# Fitting a Minibinder to a Cyanobacterial DUF1653 Protein

Our target was a DUF1653 domain-containing protein from an unclassified cyanobacterium.

Target sequence: MSFFKPSEIVCLDNQNRSLYCEIIDVITQQNKCWVRPLMLVNFIQQDQYEKAVKNIDDLRHTSDLLWSTNCFRPVFDTEYITFCGQLPEFEFDDKKILTAKKTLRHFIQDLWLFNSK

The site combined strand residues, including Ile27, Trp34 and Leu66, a loop bearing Ser63 and Asp64, and a helical stretch presenting Arg105, Gln109 and Trp112. Against it we began with a two-helix minibinder of 65 residues.

Starting binder: NKKRRLLKLLKQLKEEFEEFFQDFIELVKSSKHKISEKRIKKFMKDNQEMFNFMEEEMIEALKAQ

Predicted starting complex, target first:
């Protein structure tokens, strides 16, 4: 059961963080998506109904993922456009790329641990 | 107890990593989109590093017990 297609933007949510990714390919028989991370949006809960953006981490040069299709939610165009506009212009920097990879790894570890319970 | 749970998670992580490689091999064979050898190698390397990171974190947690 796959309703995602290549180039679509999808999201993995865990706690108050949202990882936005682009679909590279879908493996329907195995229920997996190959995705490229774009950005991690960190939220702060303002009240029971609203969240505010704390910061956005640029993850465009980190690591592709293979992850269960069922974990992704679709992303509305207005949602993505809002956050994409807050990303700084990319600047190639080895330290920034290494930091971004560590950020991604911590998010994935936390997500994996949450789902393994 | 915490140690027993960590050992179970570590075993589960290793099993899922092996499944990940098998799933990826099948993806490359079945993909309608031509995927460059360079991208395939980067994908494999980066994900091996991710699993190594997660494994090391769990081993350190076991040593603290």
């Amino acid at each position: 059961m796959s309703f995602f297609k290549p180039s679509e933007i999808v999201c993995l949510d865990n706690q108050n963080r949202s990882l936005y990714c682009e679909i590279i390919d879908v493996i329907t028989q195995q229920n997996k998506c190959w995705v490229r991370p774009l950005m991690l949006v960190n939220f702060i809960q303002q009240d029971q109904y609203e969240k505010a953006v704390k910061n956005i981490d640029d993850l465009r040069h980190t690591s592709d993922l293979l992850w269960s299709t069922n974990c992704f939610r679709p992303v509305f165009d207005t949602e993505y456009i809002t956050f994409c506009g807050q990303l700084p212009e990319f600047e190639f920097d080895d330290k920034k790329i290494l930091t971004a990879k560590k950020t991604l790894r911590h998010f994935i570890q936390d997500l994996w641990l949450f789902n393994s319970k | 107890n915490k140690k027993r749970r960590l050992l179970k998670l570590l075993k589960q992580l290793k099993e899922e990593f092996e499944e990940f490689f098998q799933d990826f091999i099948e993806l490359v064979k079945s993909s309608k989109h031509k995927i460059s050898e360079k991208r395939i190698k980067k994908f494999m390397k980066d994900n091996q590093e991710m699993f190594n990171f997660m494994e090391e974190e769990m081993i350190e947690a076991l040593k603290a017990q």

Every structure and outcome here was computed, and none was confirmed by experiment. Substitutions always refer to the binder, and the starting design was our first running best.

## 1. Arg39Leu/Met50Lys

Against the target, Arg39Leu/Met50Lys was predicted to perform far worse than the running best. On the second helix, Arg39 had formed a salt bridge with target Asp64, while Met50 lay against target Leu104, Arg105 and Ile108. No reliable pose emerged. Lysine may have been repelled by Arg105, but we could not separate the two substitutions.

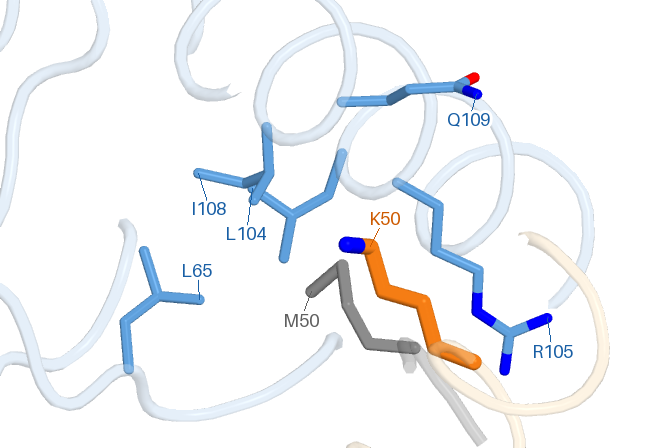
Met50Lys overlaid on the earlier pose near target Leu104, Arg105 and Ile108, with the old side chain gray, the new one orange and target residues blue. The close-ups each come from a single predicted structure, whose polar contacts are dashed; only those that persist from model to model count as bonds in the text.

## 2. Leu27Ile

Leu27Ile left predicted binding about the same, and we kept the running best. On the first helix, leucine had touched target Ile27 and Trp34. Isoleucine, equally hydrophobic but branched nearer the backbone, traded Trp34 for target Gln30 and Leu66, apparently an even exchange.

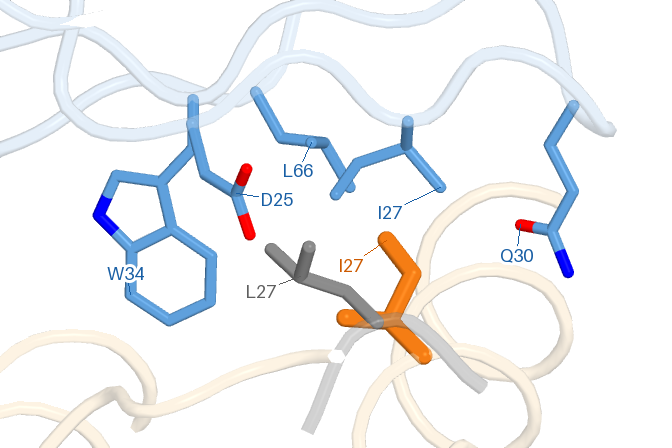
Leu27Ile among target Ile27, Gln30, Trp34 and Leu66.

## 3. Leu27Glu/Lys32Arg

With Leu27Glu/Lys32Arg, predicted affinity fell sharply, and the binder's placement became uncertain. The binder's Lys32, in the loop, had made no steady contact, so suspicion falls on the glutamate: a carboxylate is costly to bury against target Ile27 and Trp34.

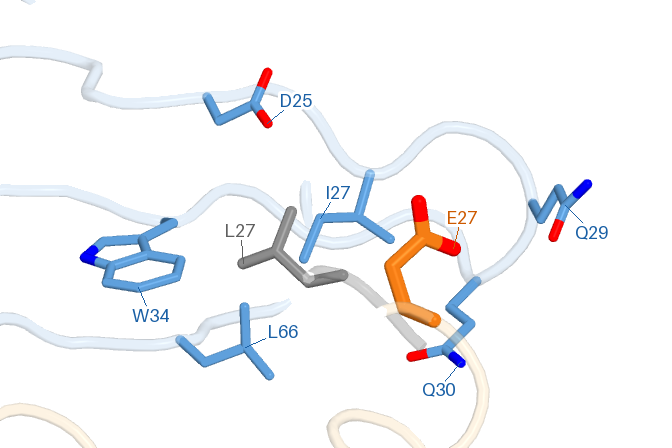
Leu27Glu beside target Asp25, Ile27 and Trp34.

## 4. Arg39Ala/Met50Glu

Arg39Ala/Met50Glu fared far worse than the running best in the prediction, with no dependable complex. Alanine could not supply the salt bridge to target Asp64, and glutamate put a charge where methionine had met target Leu104 and Ile108. Either could have contributed.

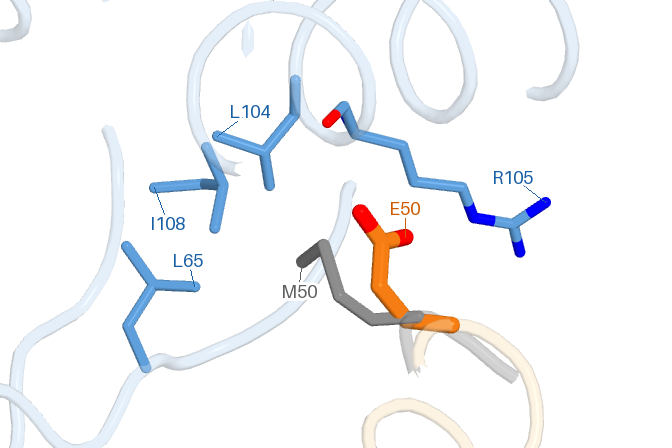
Met50Glu overlaid on the earlier pose near target Leu104, Arg105 and Ile108.

## 5. Leu27Ser/Met54Phe

Leu27Ser/Met54Phe impaired predicted binding and left the pose unresolved. Serine offered little to cover target Ile27 and Trp34. On the second helix, a rigid ring may have fitted poorly where Met54 had rested against target Gln109 and Trp112.

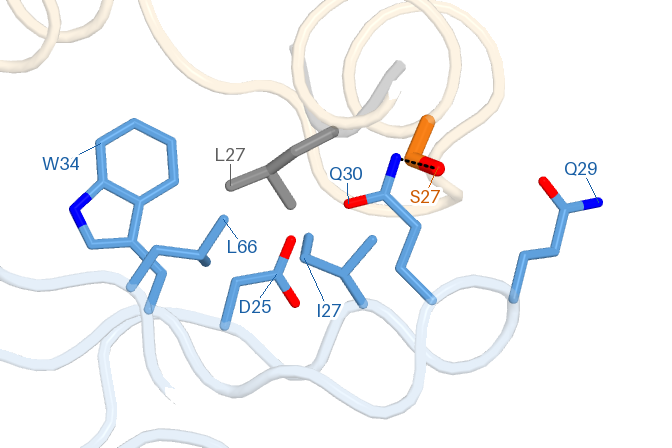
Leu27Ser near target Ile27 and Trp34.

## 6. Phe20Ile/Glu26Thr/Phe43Pro/Met50Trp

Computed affinity diminished with Phe20Ile/Glu26Thr/Phe43Pro/Met50Trp. Phe20 had touched target Leu66, Glu26 had only grazed target Gln30, and Phe43 had covered target Trp34 and Asp64 through Leu66. Proline may have disrupted the second helix, and tryptophan added bulk at 50, but without a trustworthy pose the cause stayed open.

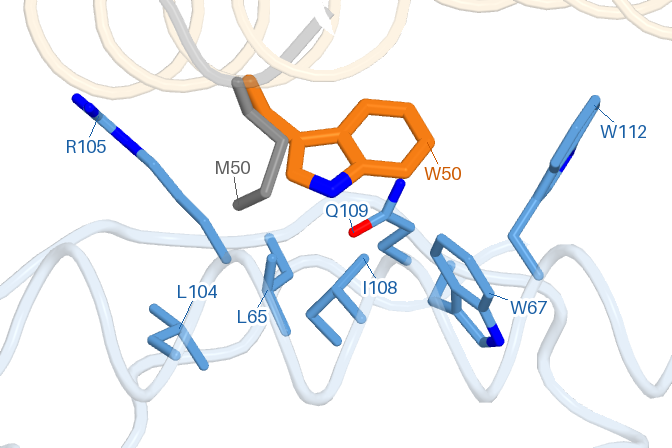
Met50Trp near target Leu104, Arg105, Ile108 and Trp112.

## 7. Met50Glu

On its own, Met50Glu was predicted to perform far worse than the running best, and the binder found no clear placement. In this background, then, methionine's packing on target Leu104, Arg105 and Ile108 seemed worth more than an opposite charge near that arginine.

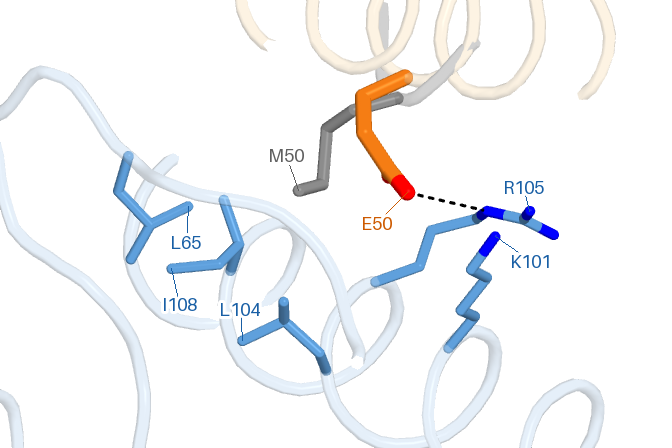
Met50Glu beside target Lys101, Leu104, Arg105 and Ile108.

## 8. Asp23Gln/Met50Phe

Asp23Gln/Met50Phe weakened modelled binding, again without a settled pose. Glutamine removed the charge that had paired first-helix Asp23 with target Lys32. Phenylalanine kept position 50 hydrophobic but lacked methionine's flexibility; either change might explain the loss.

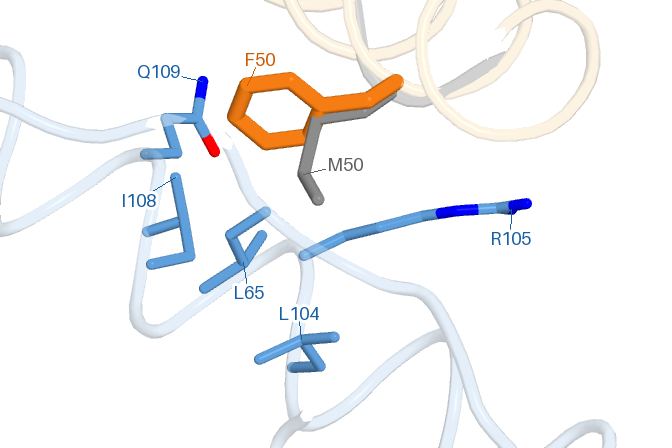
Asp23Gln's companion substitution, Met50Phe, near target Leu104, Arg105 and Ile108.

## 9. Leu9Tyr

With Leu9Tyr, expected affinity dropped below the running best. Early in the first helix, leucine had leaned on target Trp112. A larger ring with a polar tip may not have fitted there, though the structure was too uncertain to tell.

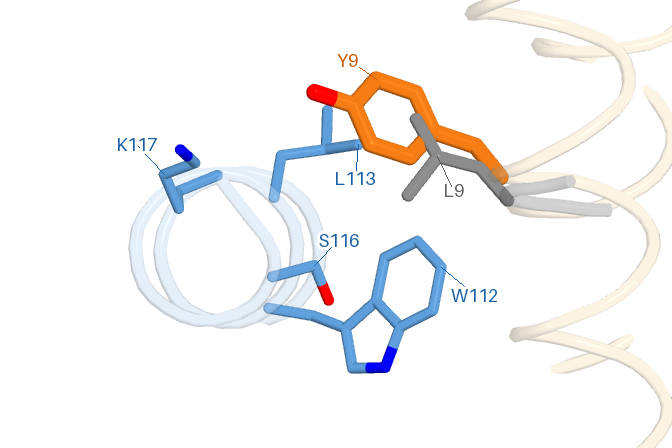
Leu9Tyr near target Trp112, Leu113 and Ser116.

## 10. Gln12Ile/His33Gly/Phe43His/Met54Ser

Gln12Ile/His33Gly/Phe43His/Met54Ser came out far worse in the prediction and gave no reliable pose. Gln12 had touched target Trp112 and hydrogen-bonded to target Ser116, while loop residue His33 only brushed target Asp25. Polar replacements at 43 and 54 plausibly weakened packing on target Trp34 and Trp112 at once.

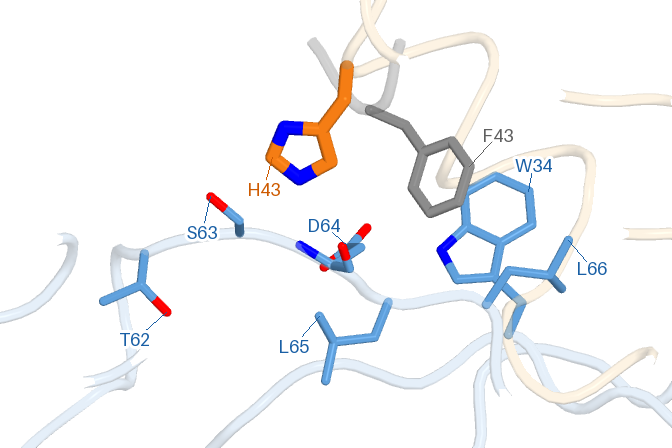
Phe43His overlaid on the earlier pose near target Trp34, Asp64, Leu65 and Leu66.

## 11. Glu16Gln/Leu27Asp/Lys42Met/Glu49Asp

Glu16Gln/Leu27Asp/Lys42Met/Glu49Asp severely impaired predicted binding, leaving the placement in doubt. Glu16 and Lys42 had hydrogen-bonded to target Trp112 and the target Thr62 backbone, respectively, and Glu49 had paired with target Arg105. Any could have mattered, but once again a polar residue at 27 accompanied a loss.

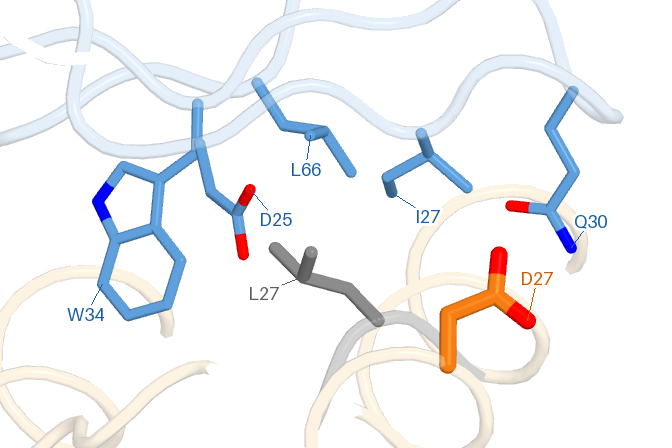
Leu27Asp overlaid on the earlier pose near target Asp25, Ile27 and Trp34.

## 12. Gln12Ile/Phe24Ile/Phe43Met/Met50Glu

Predicted affinity improved with Gln12Ile/Phe24Ile/Phe43Met/Met50Glu, which became the running best. Ile12 stayed on target Trp112 but gave up the bond to target Ser116. The binder's Ile24 still touched target Trp34, Met43 kept phenylalanine's partners, and Glu50 exchanged packing for a salt bridge with target Arg105.

Elsewhere, Glu19 gained a salt bridge to target Lys32, while Leu9 left target Trp112 and Glu16 and Lys42 lost their hydrogen bonds. Remember that Met50Glu alone had been predicted to be very damaging. Perhaps the smaller side chains at 24 and 43 let the helices reseat and accommodate it, but the credit belongs to the combination.

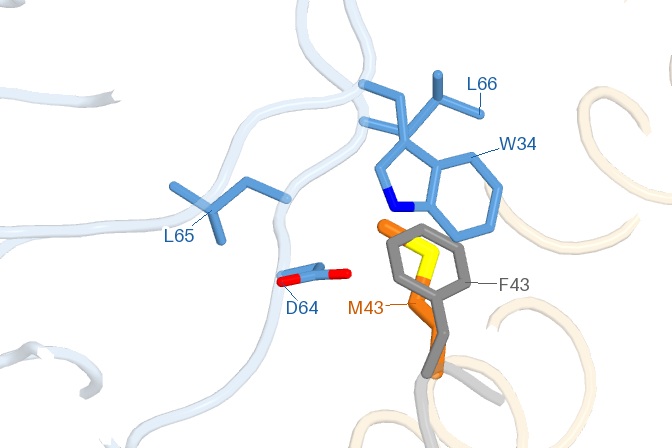
Phe43Met against target Trp34, Asp64, Leu65 and Leu66.

## 13. Arg5His/Leu13Gln/Lys32Val/Arg39Met

Arg5His/Leu13Gln/Lys32Val/Arg39Met was computed to perform far worse than the new running best, with no convincing pose. The binder's Arg5 and Lys32 had made little contact. Likelier causes were the polar glutamine where Leu13 had met target Trp112, or the loss of Arg39's pairing with target Asp64.

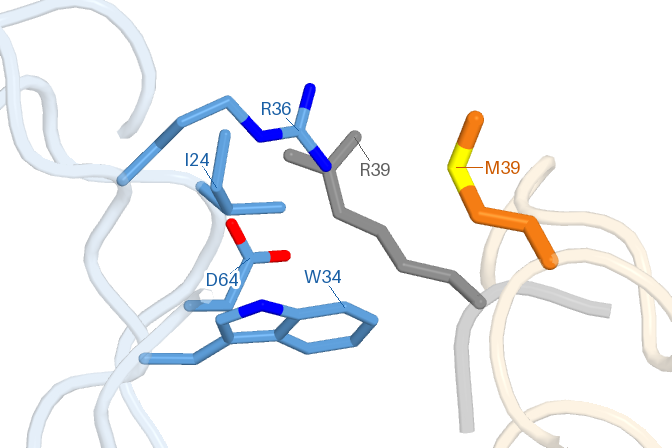
Arg39Met near target Ile24, Trp34, Arg36 and Asp64.

## 14. Asp46His

Asp46His greatly weakened predicted binding. On the second helix, aspartate had rested against target Ser63. Histidine removed the negative charge and added a ring, but yielded no dependable structure to interpret.

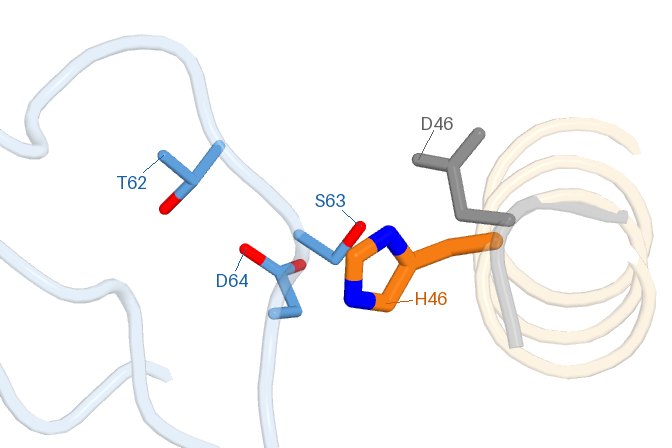
Asp46His overlaid on the earlier pose near target Thr62, Ser63 and Asp64.

## 15. Asp46Ser

With Asp46Ser, modelled affinity also fell steeply. Serine formed a hydrogen bond with target Ser63 and Asp23 gained target Leu66, while Glu57 lost its salt bridge to target Arg105. These contacts hardly explain so large a drop. Since both a larger and a smaller replacement suffered, aspartate's charge may have mattered.

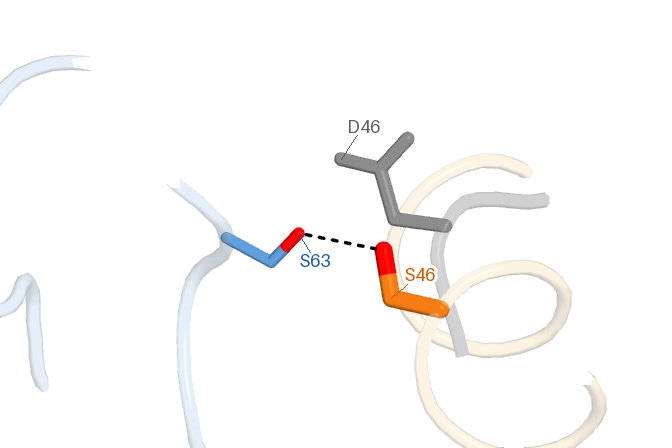
Asp46Ser beside target Ser63.

## 16. Leu27Ile

In this background, Leu27Ile was predicted to outperform the running best and was carried forward. Isoleucine now kept target Ile27 and Trp34 while adding target Gln30 and Leu66. Asp23 also reached that leucine, although Glu26 left target Gln30 and Glu57 lost its pairing with target Arg105. Retaining Trp34 may be why a previously neutral substitution now helped.

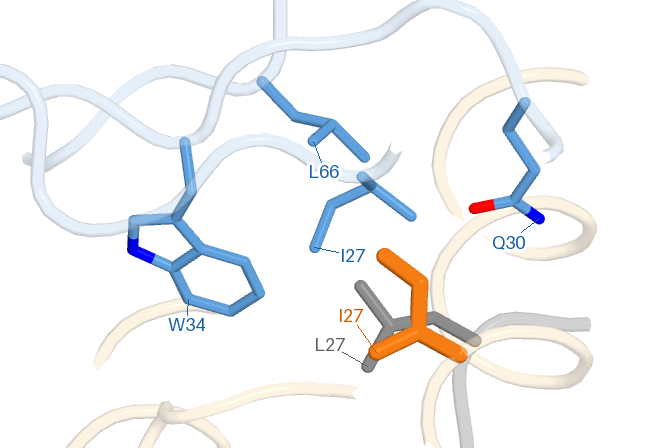
Leu27Ile against target Ile27, Gln30, Trp34 and Leu66.

## 17. Glu16Lys/Glu19Lys

Glu16Lys/Glu19Lys impaired predicted binding. On the first helix, Lys16 still lay against target Trp112, but Lys19 lost the salt bridge to target Lys32, plausibly through charge repulsion. The binder's Ile27 also slipped off target Trp34, and a new hydrogen bond from Ser30 to target Gln29 apparently did not compensate.

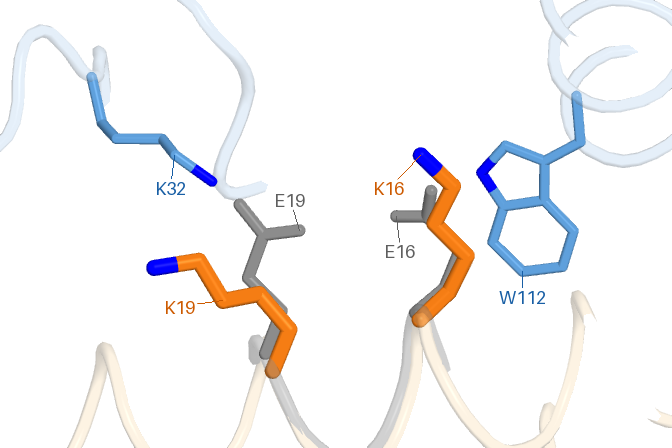
Glu16Lys/Glu19Lys with target Lys32 and Trp112.

## 18. Arg39Leu/Phe53Lys

Expected affinity rose with Arg39Leu/Phe53Lys, and both were kept. Leu39 gave up the salt bridge to target Asp64 and contact with target Ile24, but settled on target Trp34 and removed a positive charge near target Arg36. Lys53 lay along target Arg105, as phenylalanine had.

Asn47 gained a hydrogen bond to the target Asp64 backbone, and Glu50 packed against target Lys101 and Arg105, while the binder's Ile24 and Asp46 lost their contacts. Earlier replacements of Arg39, leucine included, had accompanied predicted losses, so any benefit here seems to depend on context.

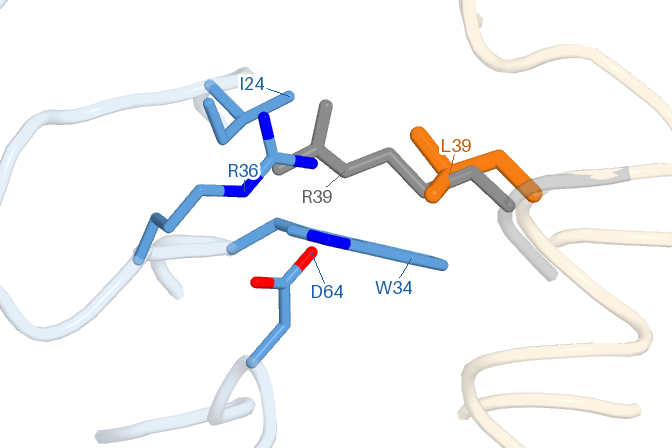
Arg39Leu near target Ile24, Trp34, Arg36 and Asp64.

## What this target wants

That last candidate was the best overall, carrying Gln12Ile/Phe24Ile/Leu27Ile/Arg39Leu/Phe43Met/Met50Glu/Phe53Lys. Its interface was confidently modelled, and it was predicted to bind far better than the starting design.

Final binder: NKKRRLLKLLKILKEEFEEFFQDIIEIVKSSKHKISEKLIKKMMKDNQEEFNKMEEEMIEALKAQ

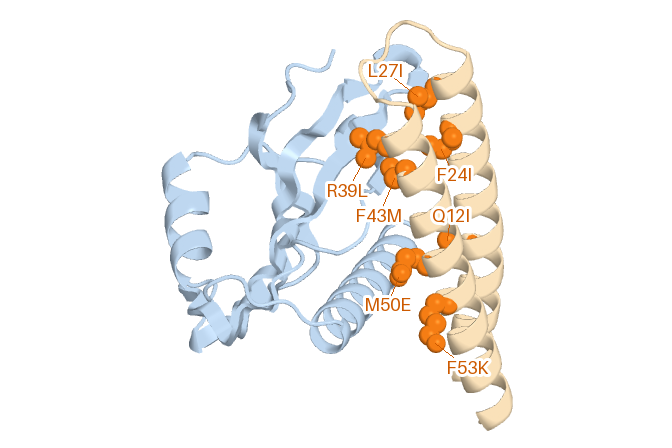
The final complex, with the target pale blue, the binder pale orange and side chains that differ from the start as orange spheres.

The predictions favor hydrophobic cover for two target tryptophans. Around target Trp34 and Leu66, the binder used Phe20, Ile27, Ile35, Leu39, Ile40 and Met43. Around target Trp112 and Leu113, it used Leu9, Ile12, Leu13, Phe51 and Met54. Most of these side chains were aliphatic.

They also favor acids facing the target's positive charges: Glu19 and Asp23 for target Lys32, and Glu50 and Glu57 for target Arg105. Glu50, however, was tolerated only alongside Gln12Ile/Phe24Ile/Phe43Met. Aspartate looks worth keeping at 46, even though it made no steady contact in the final model.

Finally, the predictions argue against tyrosine at 9 and histidine or serine at 46. With less certainty, because these came in combinations, they disfavor polar residues at 13, 27, 43 and 54, lysine at 19, and lysine or aromatic rings at 50.